The binder covered a surface of the DUF3108 domain-containing protein where strands and loops presented aromatic and aliphatic side chains, bordered by polar and charged groups. The binder was a nanobody of 124 residues, numbered here sequentially rather than by an antibody scheme. All structures and binding changes described are computational predictions, not observations.

Target sequence: MDTVLTAYLALTFGLIGATEARSDPDGSRLTAGETCYAVEVNGQVLGATRQVVREIEHEGRRAWRIEIHQRLPAMQFEVRDAFLVDRGDLGAIRYESDREASARAPAQSIRISYGEDYLSGSKTVGETVTPIEARLEGSVLEGNLWGLTFSGLDLREGVRHTLPFWHYDKGFGQFSVAVVGDRALETPSGLVDAWILEAGDGSGRTTTYLIAKDDHAELGYSAGPFVQRLGGDCSGFSRSHPELVR

Starting nanobody: AVQLQASGGGFVQPGGSLRLSCAASGFLDPLDALGWFRQAPGKEREFVSYIFLAVDIPYYADSVKGRFTISRDNSKNTVYLQMNSLRAEDTATYYCAKIGFDGLFPIGSESIYWGQGTQVTVSS

Predicted starting complex, target first:
Amino acid sequence: MDTVLTAYLALTFGLIGATEARSDPDGSRLTAGETCYAVEVNGQVLGATRQVVREIEHEGRRAWRIEIHQRLPAMQFEVRDAFLVDRGDLGAIRYESDREASARAPAQSIRISYGEDYLSGSKTVGETVTPIEARLEGSVLEGNLWGLTFSGLDLREGVRHTLPFWHYDKGFGQFSVAVVGDRALETPSGLVDAWILEAGDGSGRTTTYLIAKDDHAELGYSAGPFVQRLGGDCSGFSRSHPELVR
Amino acid sequence: AVQLQASGGGFVQPGGSLRLSCAASGFLDPLDALGWFRQAPGKEREFVSYIFLAVDIPYYADSVKGRFTISRDNSKNTVYLQMNSLRAEDTATYYCAKIGFDGLFPIGSESIYWGQGTQVTVSS
């Protein structure tokens, strides 16, 4: 390959790479703590989401344990998710989900363990068990973990990220994330400057996230008619589900 | 599986009105929303309106607020789109759709089930 052709190819790839950054999240940007969000449709509060983030050690690895409990009583909907992700790059280690049975749908549970080159688990709906298996070529992100994954990103005006994930229902996919602006946001704790992110997973759905500029806290999101914002009421929520993670 | 039957399209002069109907057969999860998208020639399909079955809360695209009203007949599993003050730019094929959720908002599984389209043509 001659020097001129090699130089053109390297420059072309370099320019393409500069316009669309692909980088692992940095888990050091996450903060341990508890947050309660209100879930709204057209300004009507339907319920709340409780998010708990704790740093733990798992089998000699530093990890984030993330528990998300969402209750929407008017919709007879309740789900508990637990994520175990690598402290450094947010690579998935384990995902667990339990949706409560209701008058309209049976209970559902999902359990997935992510190994070095293989993932395995199952999805149970009522009494029906479906195995989950896939070969991996290294670490992947958990496709159900959006906002906190984006908290780990290098965020600046006009940046774009493409992030590979695995999802129990979709298989392999990619988050597409773009910083499209910023705004000041009034929160219960005062005024916070936030990045505005538009994110998608290739399904045609676009979700808007607000991420704090200073500490990358997830401040809220909107998806179609749904809004999740700070200032929910989680006083009646049960404790974490200890058997899902550890 | 759900089946969606849309009807009520037609030709109308600007400023006129039409009423679309969408009858659903099969199981409707109360968590779901039922509503309408539209697609004009040469354009992408776009959101028009939903109604959330559990709470009867309507949601509208900005372009139709104040002119369109979505409503529901619970006894017939049917939603209606009353379209008033129609404009030439409302000309499109209107699709009834069901939006299902199977996880955390907004990050769970989300699916859109499409019904047949019905043509609405607004011309002078």

At the start, the binder's L31 in CDR1 lay against target M75 and F77, while its F52 in CDR2 and F101 in CDR3 both met target F226. Each variant was built on the best design up to that point, called the parent sequence.

The first swap, E110D, shortened a CDR3 glutamate that rested against target R205 and formed a salt bridge with it. Against the parent sequence, E110D likely lost on predicted binding. The variant could not be placed reliably on the target. Aspartate keeps the charge, so the missing reach may have mattered.

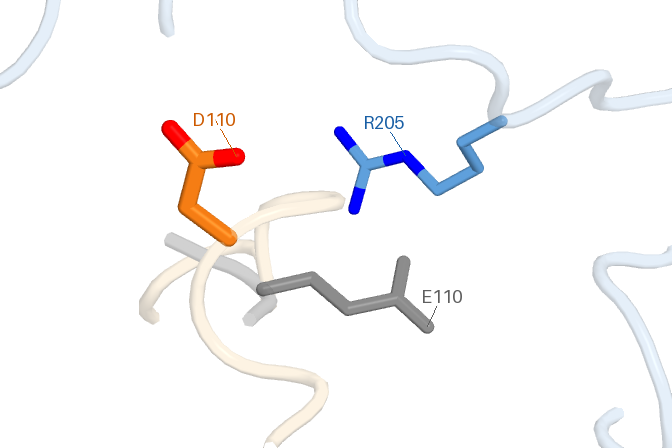
E110D beside target R205, with the old side chain in gray, the new one in orange and the target in blue. Here and below, any dashes link polar atoms that lie close in one sampled model; the description keeps to bonds found in a majority of the models.

In CDR2, I57N replaced an isoleucine that touched target V41 and N42. Relative to the parent sequence, it seemed to favor complex formation in the model and was carried forward. The binder shifted, and N57 hydrogen-bonded to target N42, Q44 and the backbone of V41. Binder Y50 also gained a hydrogen bond to target N42, while binder P58 lost one. An amide, able to both donate and accept, probably suited this polar patch better than a hydrocarbon.

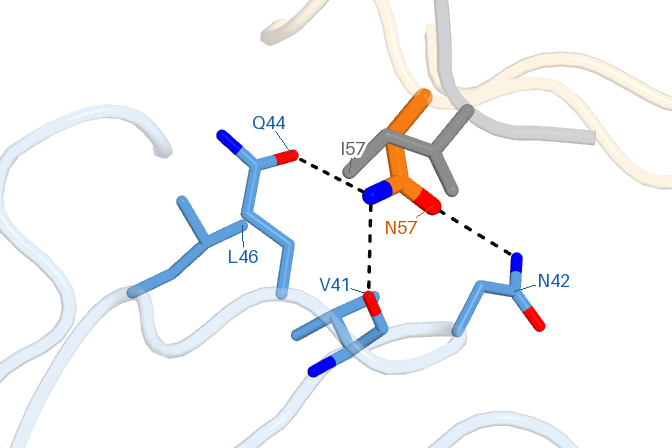
I57N with target V41, N42, Q44 and L46.

A54W enlarged a CDR2 alanine that sat against target M75. For a binder taking on this swap, the predicted result was a large loss of binding. No dependable bound structure emerged, perhaps because an indole could not fit where a methyl group had been.

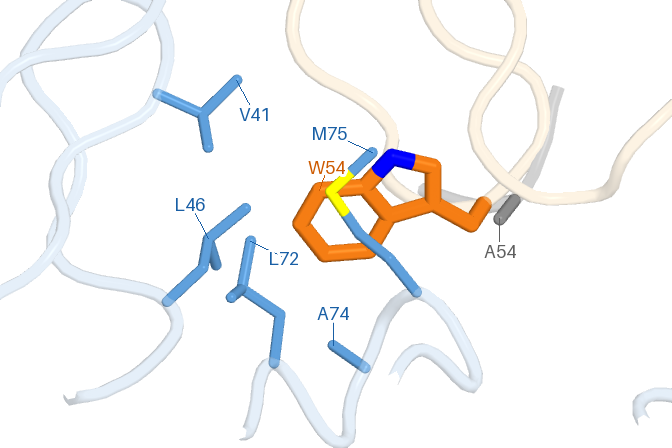
A54W with target V41, L46, L72, A74 and M75.

L104R put a charge in place of a CDR3 leucine that contacted target Q70 and F226 and bonded through its backbone to Y221. The variant roughly tied with the parent sequence on predicted affinity, and leucine stayed. The arginine hydrogen-bonded to target Y168, plausibly trading nonpolar packing for a polar contact of similar worth.

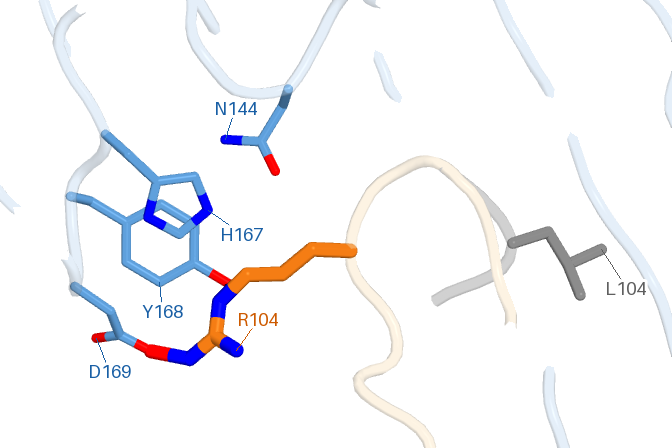
L104R with target N144, H167, Y168 and D169.

L53W changed a CDR2 leucine that had no lasting contact with the target. The prediction read as a probable gain in affinity, and the swap joined the parent sequence. W53 lay against target R104, and the backbone of binder G108 gained a hydrogen bond to target R205. A broad aromatic ring pairs well with arginine's flat, charged end, which may explain the benefit.

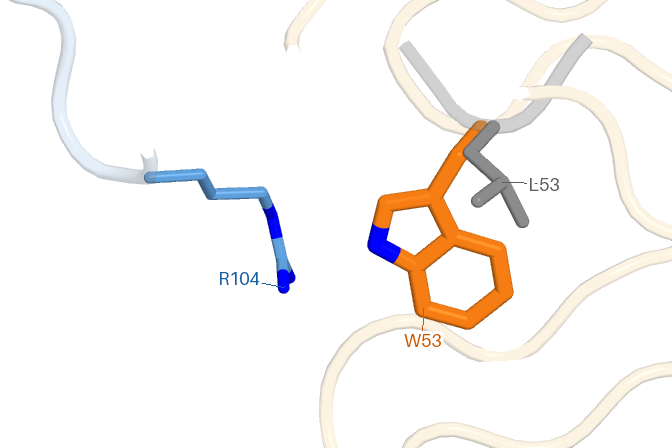
L53W beside target R104.

F101V removed a CDR3 ring that rested on target P225 and F226. Computed affinity was greatly diminished versus the parent sequence. Valine reached only F226, and the bond from binder G108 to target R205 disappeared. The ring's breadth was apparently needed to cover both nonpolar residues.

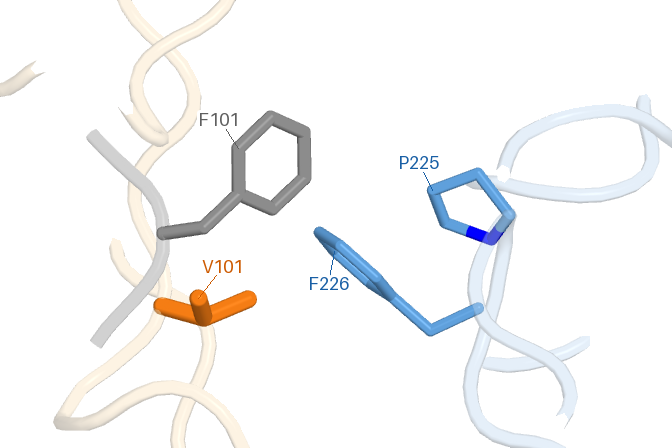
F101V with target P225 and F226.

E110R reversed the charge of the glutamate paired with target R205. Against the parent sequence, it likely lost heavily on predicted binding, and no trustworthy complex was obtained. Repulsion between the arginines was a reasonable explanation. Together with E110D, this suggested that both charge and length counted here.

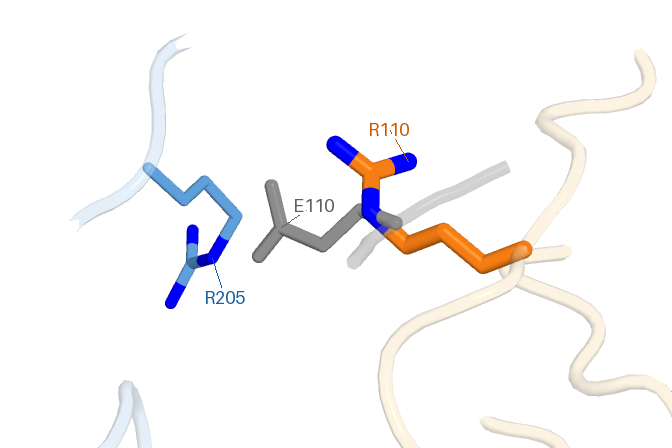
E110R beside target R205.

G103L added a side chain to a CDR3 glycine that only grazed target F77. In the model it seemed to favor complex formation relative to the parent sequence, and it was kept. L103 nestled against target Q70, F77 and F226 and made a backbone hydrogen bond to Y221, largely the role that binder L104 had held. The binder repositioned, and the backbones of its G26 and L28 bonded to target R104. Filling nonpolar space probably helped, though the rearrangement may have contributed too.

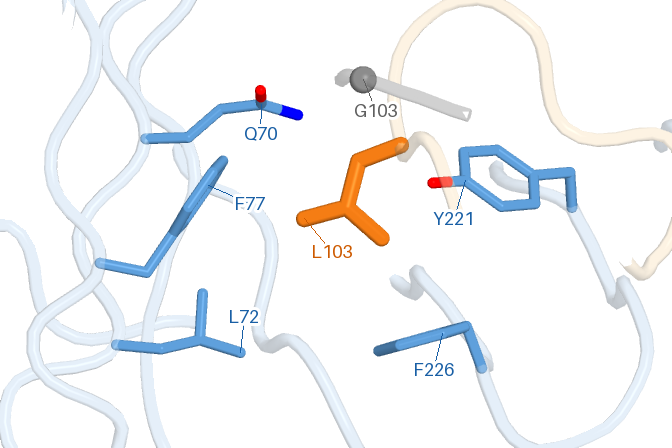
G103L with target Q70, L72, F77, Y221 and F226.

F27Y added a hydroxyl to a CDR1 ring that touched target P106. The expected result was essentially no change in binding, so phenylalanine remained. Y27 contacted target A105 and P106 and hydrogen-bonded to R99. That bond may only have repaid the cost of displacing water from the two partners.

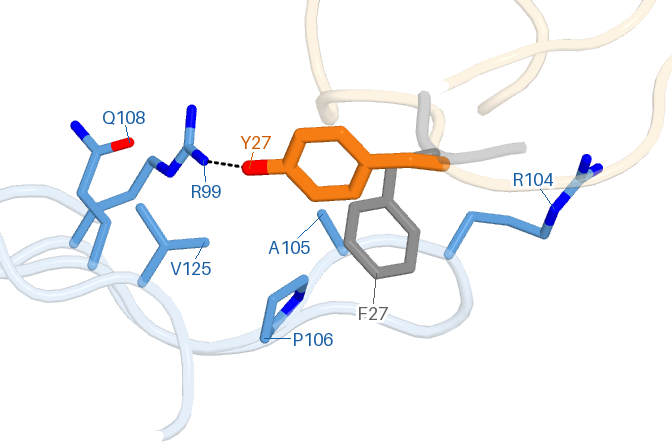
F27Y with target R99, R104, A105 and P106.

Y59G stripped the side chain from a CDR2 tyrosine lying against target D2 and N42. This variant lost to the parent sequence on modelled affinity. Glycine made no persistent contact, so the lost packing, and perhaps a looser backbone, could account for the decline.

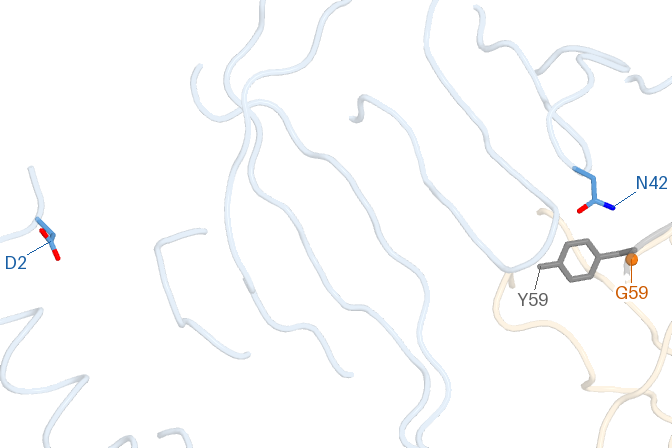
Y59G with target D2 and N42.

I107K replaced a CDR3 isoleucine tucked against target W146, G200, D201 and R205. The computed verdict was a probable steep loss in affinity. Lysine found no stable partner, the binder moved, and the backbone bonds from its G26 and L28 to target R104 broke. A charged tip was presumably a poor substitute for compact nonpolar bulk, even with an aspartate nearby.

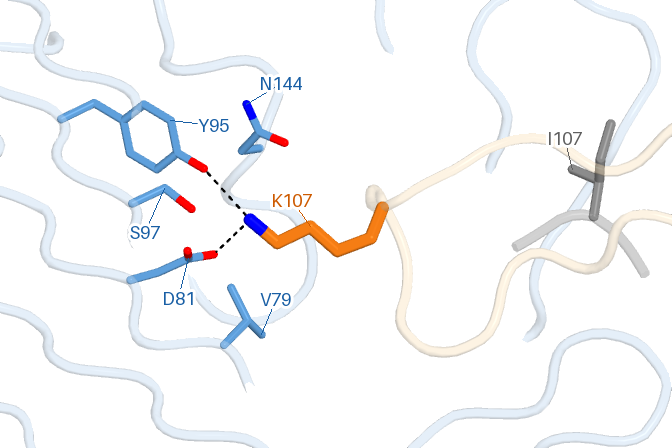
I107K with target V79, D81, Y95, S97 and N144.

I107G deleted the same side chain from its place beside target W146. Predicted affinity fell far below that of the parent sequence. Glycine merely skimmed the site, and the binder again shifted and lost those CDR1 bonds. Since no charge was introduced, the isoleucine's packing itself appeared important.

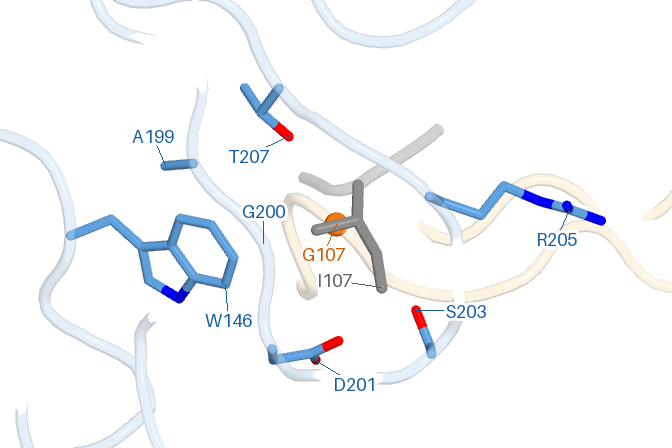
I107G with target W146, G200, D201, S203, R205 and T207.

L31T put a smaller, polar residue in place of the CDR1 leucine that now touched target M75, F77 and F226. Against the parent sequence, it likely lost by a wide margin on computed binding. Threonine kept M75 and F77 but missed F226, and CDR3 lost contacts with target I68, N144 and Y209. Leucine's longer, greasier side chain may have helped seat both loops.

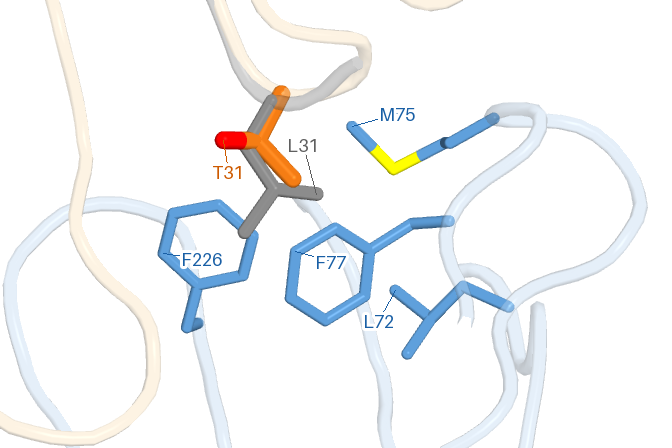
L31T with target L72, M75, F77 and F226.

L104W enlarged a CDR3 leucine that by this stage contacted target I68, D81 and N144, with a backbone bond to W146. Relative to the parent sequence, it seemed to strongly disfavor the modelled complex. Tryptophan settled on target F77 and V79 instead, and the displaced binder lost CDR1 backbone bonds to target R104. The rigid ring was probably too bulky. The arginine tolerated earlier was more flexible, and had been tried before G103L rearranged the loop.

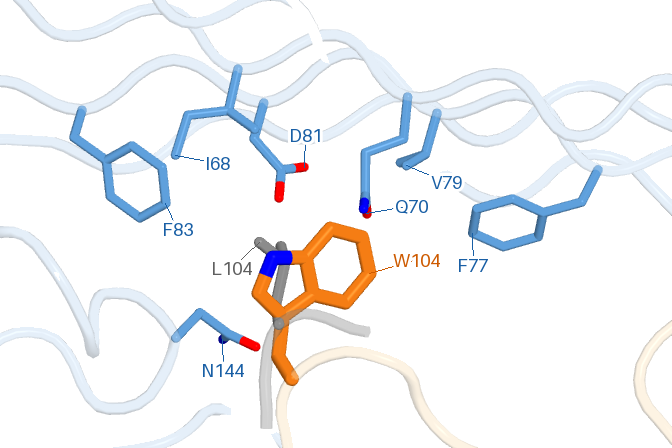
L104W with target I68, F77, V79, D81 and N144.

I107S placed a small hydroxyl side chain where isoleucine met target W146, G200, D201 and R205. The predicted result was a loss of binding. Serine held on to D201 alone, and binder E110 lost a salt bridge it had by then formed with target K170. That remnant of packing may explain why serine cost less than glycine or lysine.

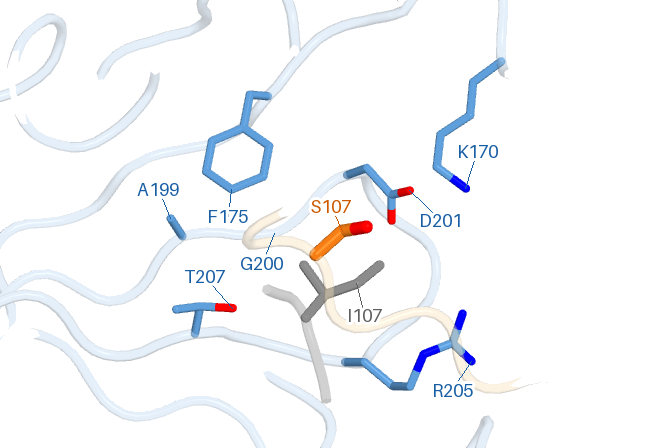
I107S with target K170, G200, D201, R205 and T207.

The best design overall carried L53W/I57N/G103L and was predicted to bind far better than the start.

Its sequence: AVQLQASGGGFVQPGGSLRLSCAASGFLDPLDALGWFRQAPGKEREFVSYIFWAVDNPYYADSVKGRFTISRDNSKNTVYLQMNSLRAEDTATYYCAKIGFDLLFPIGSESIYWGQGTQVTVSS

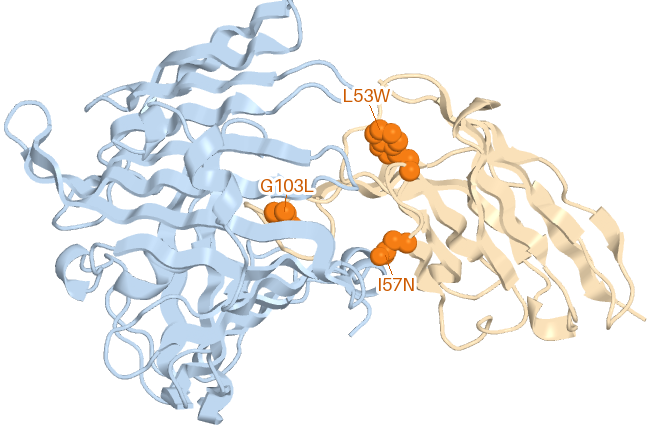
The whole final complex, with the target in pale blue, the binder in pale orange and the side chains of L53W/I57N/G103L as orange spheres.

The predictions favored a binder that covered the target's nonpolar patch at M75, F77, P225 and F226, using leucines at 31 and 103 and phenylalanine at 101. They also favored medium-sized aliphatic side chains further along CDR3, with leucine at 104 against target I68 and isoleucine at 107 against target W146. Binder F52, F105 and P106 made broad contacts as well, but were never varied.

Around that core, the preferred residues were asparagine at 57 for target N42 and Q44, tryptophan at 53 for target R104, tyrosine at 59 for target D2 and N42, and glutamate at 110 within reach of target R205 or K170. The changes to avoid were tryptophan at 54 or 104, positive charge at 107 or 110, and smaller side chains at 31, 59, 101, 107 or 110.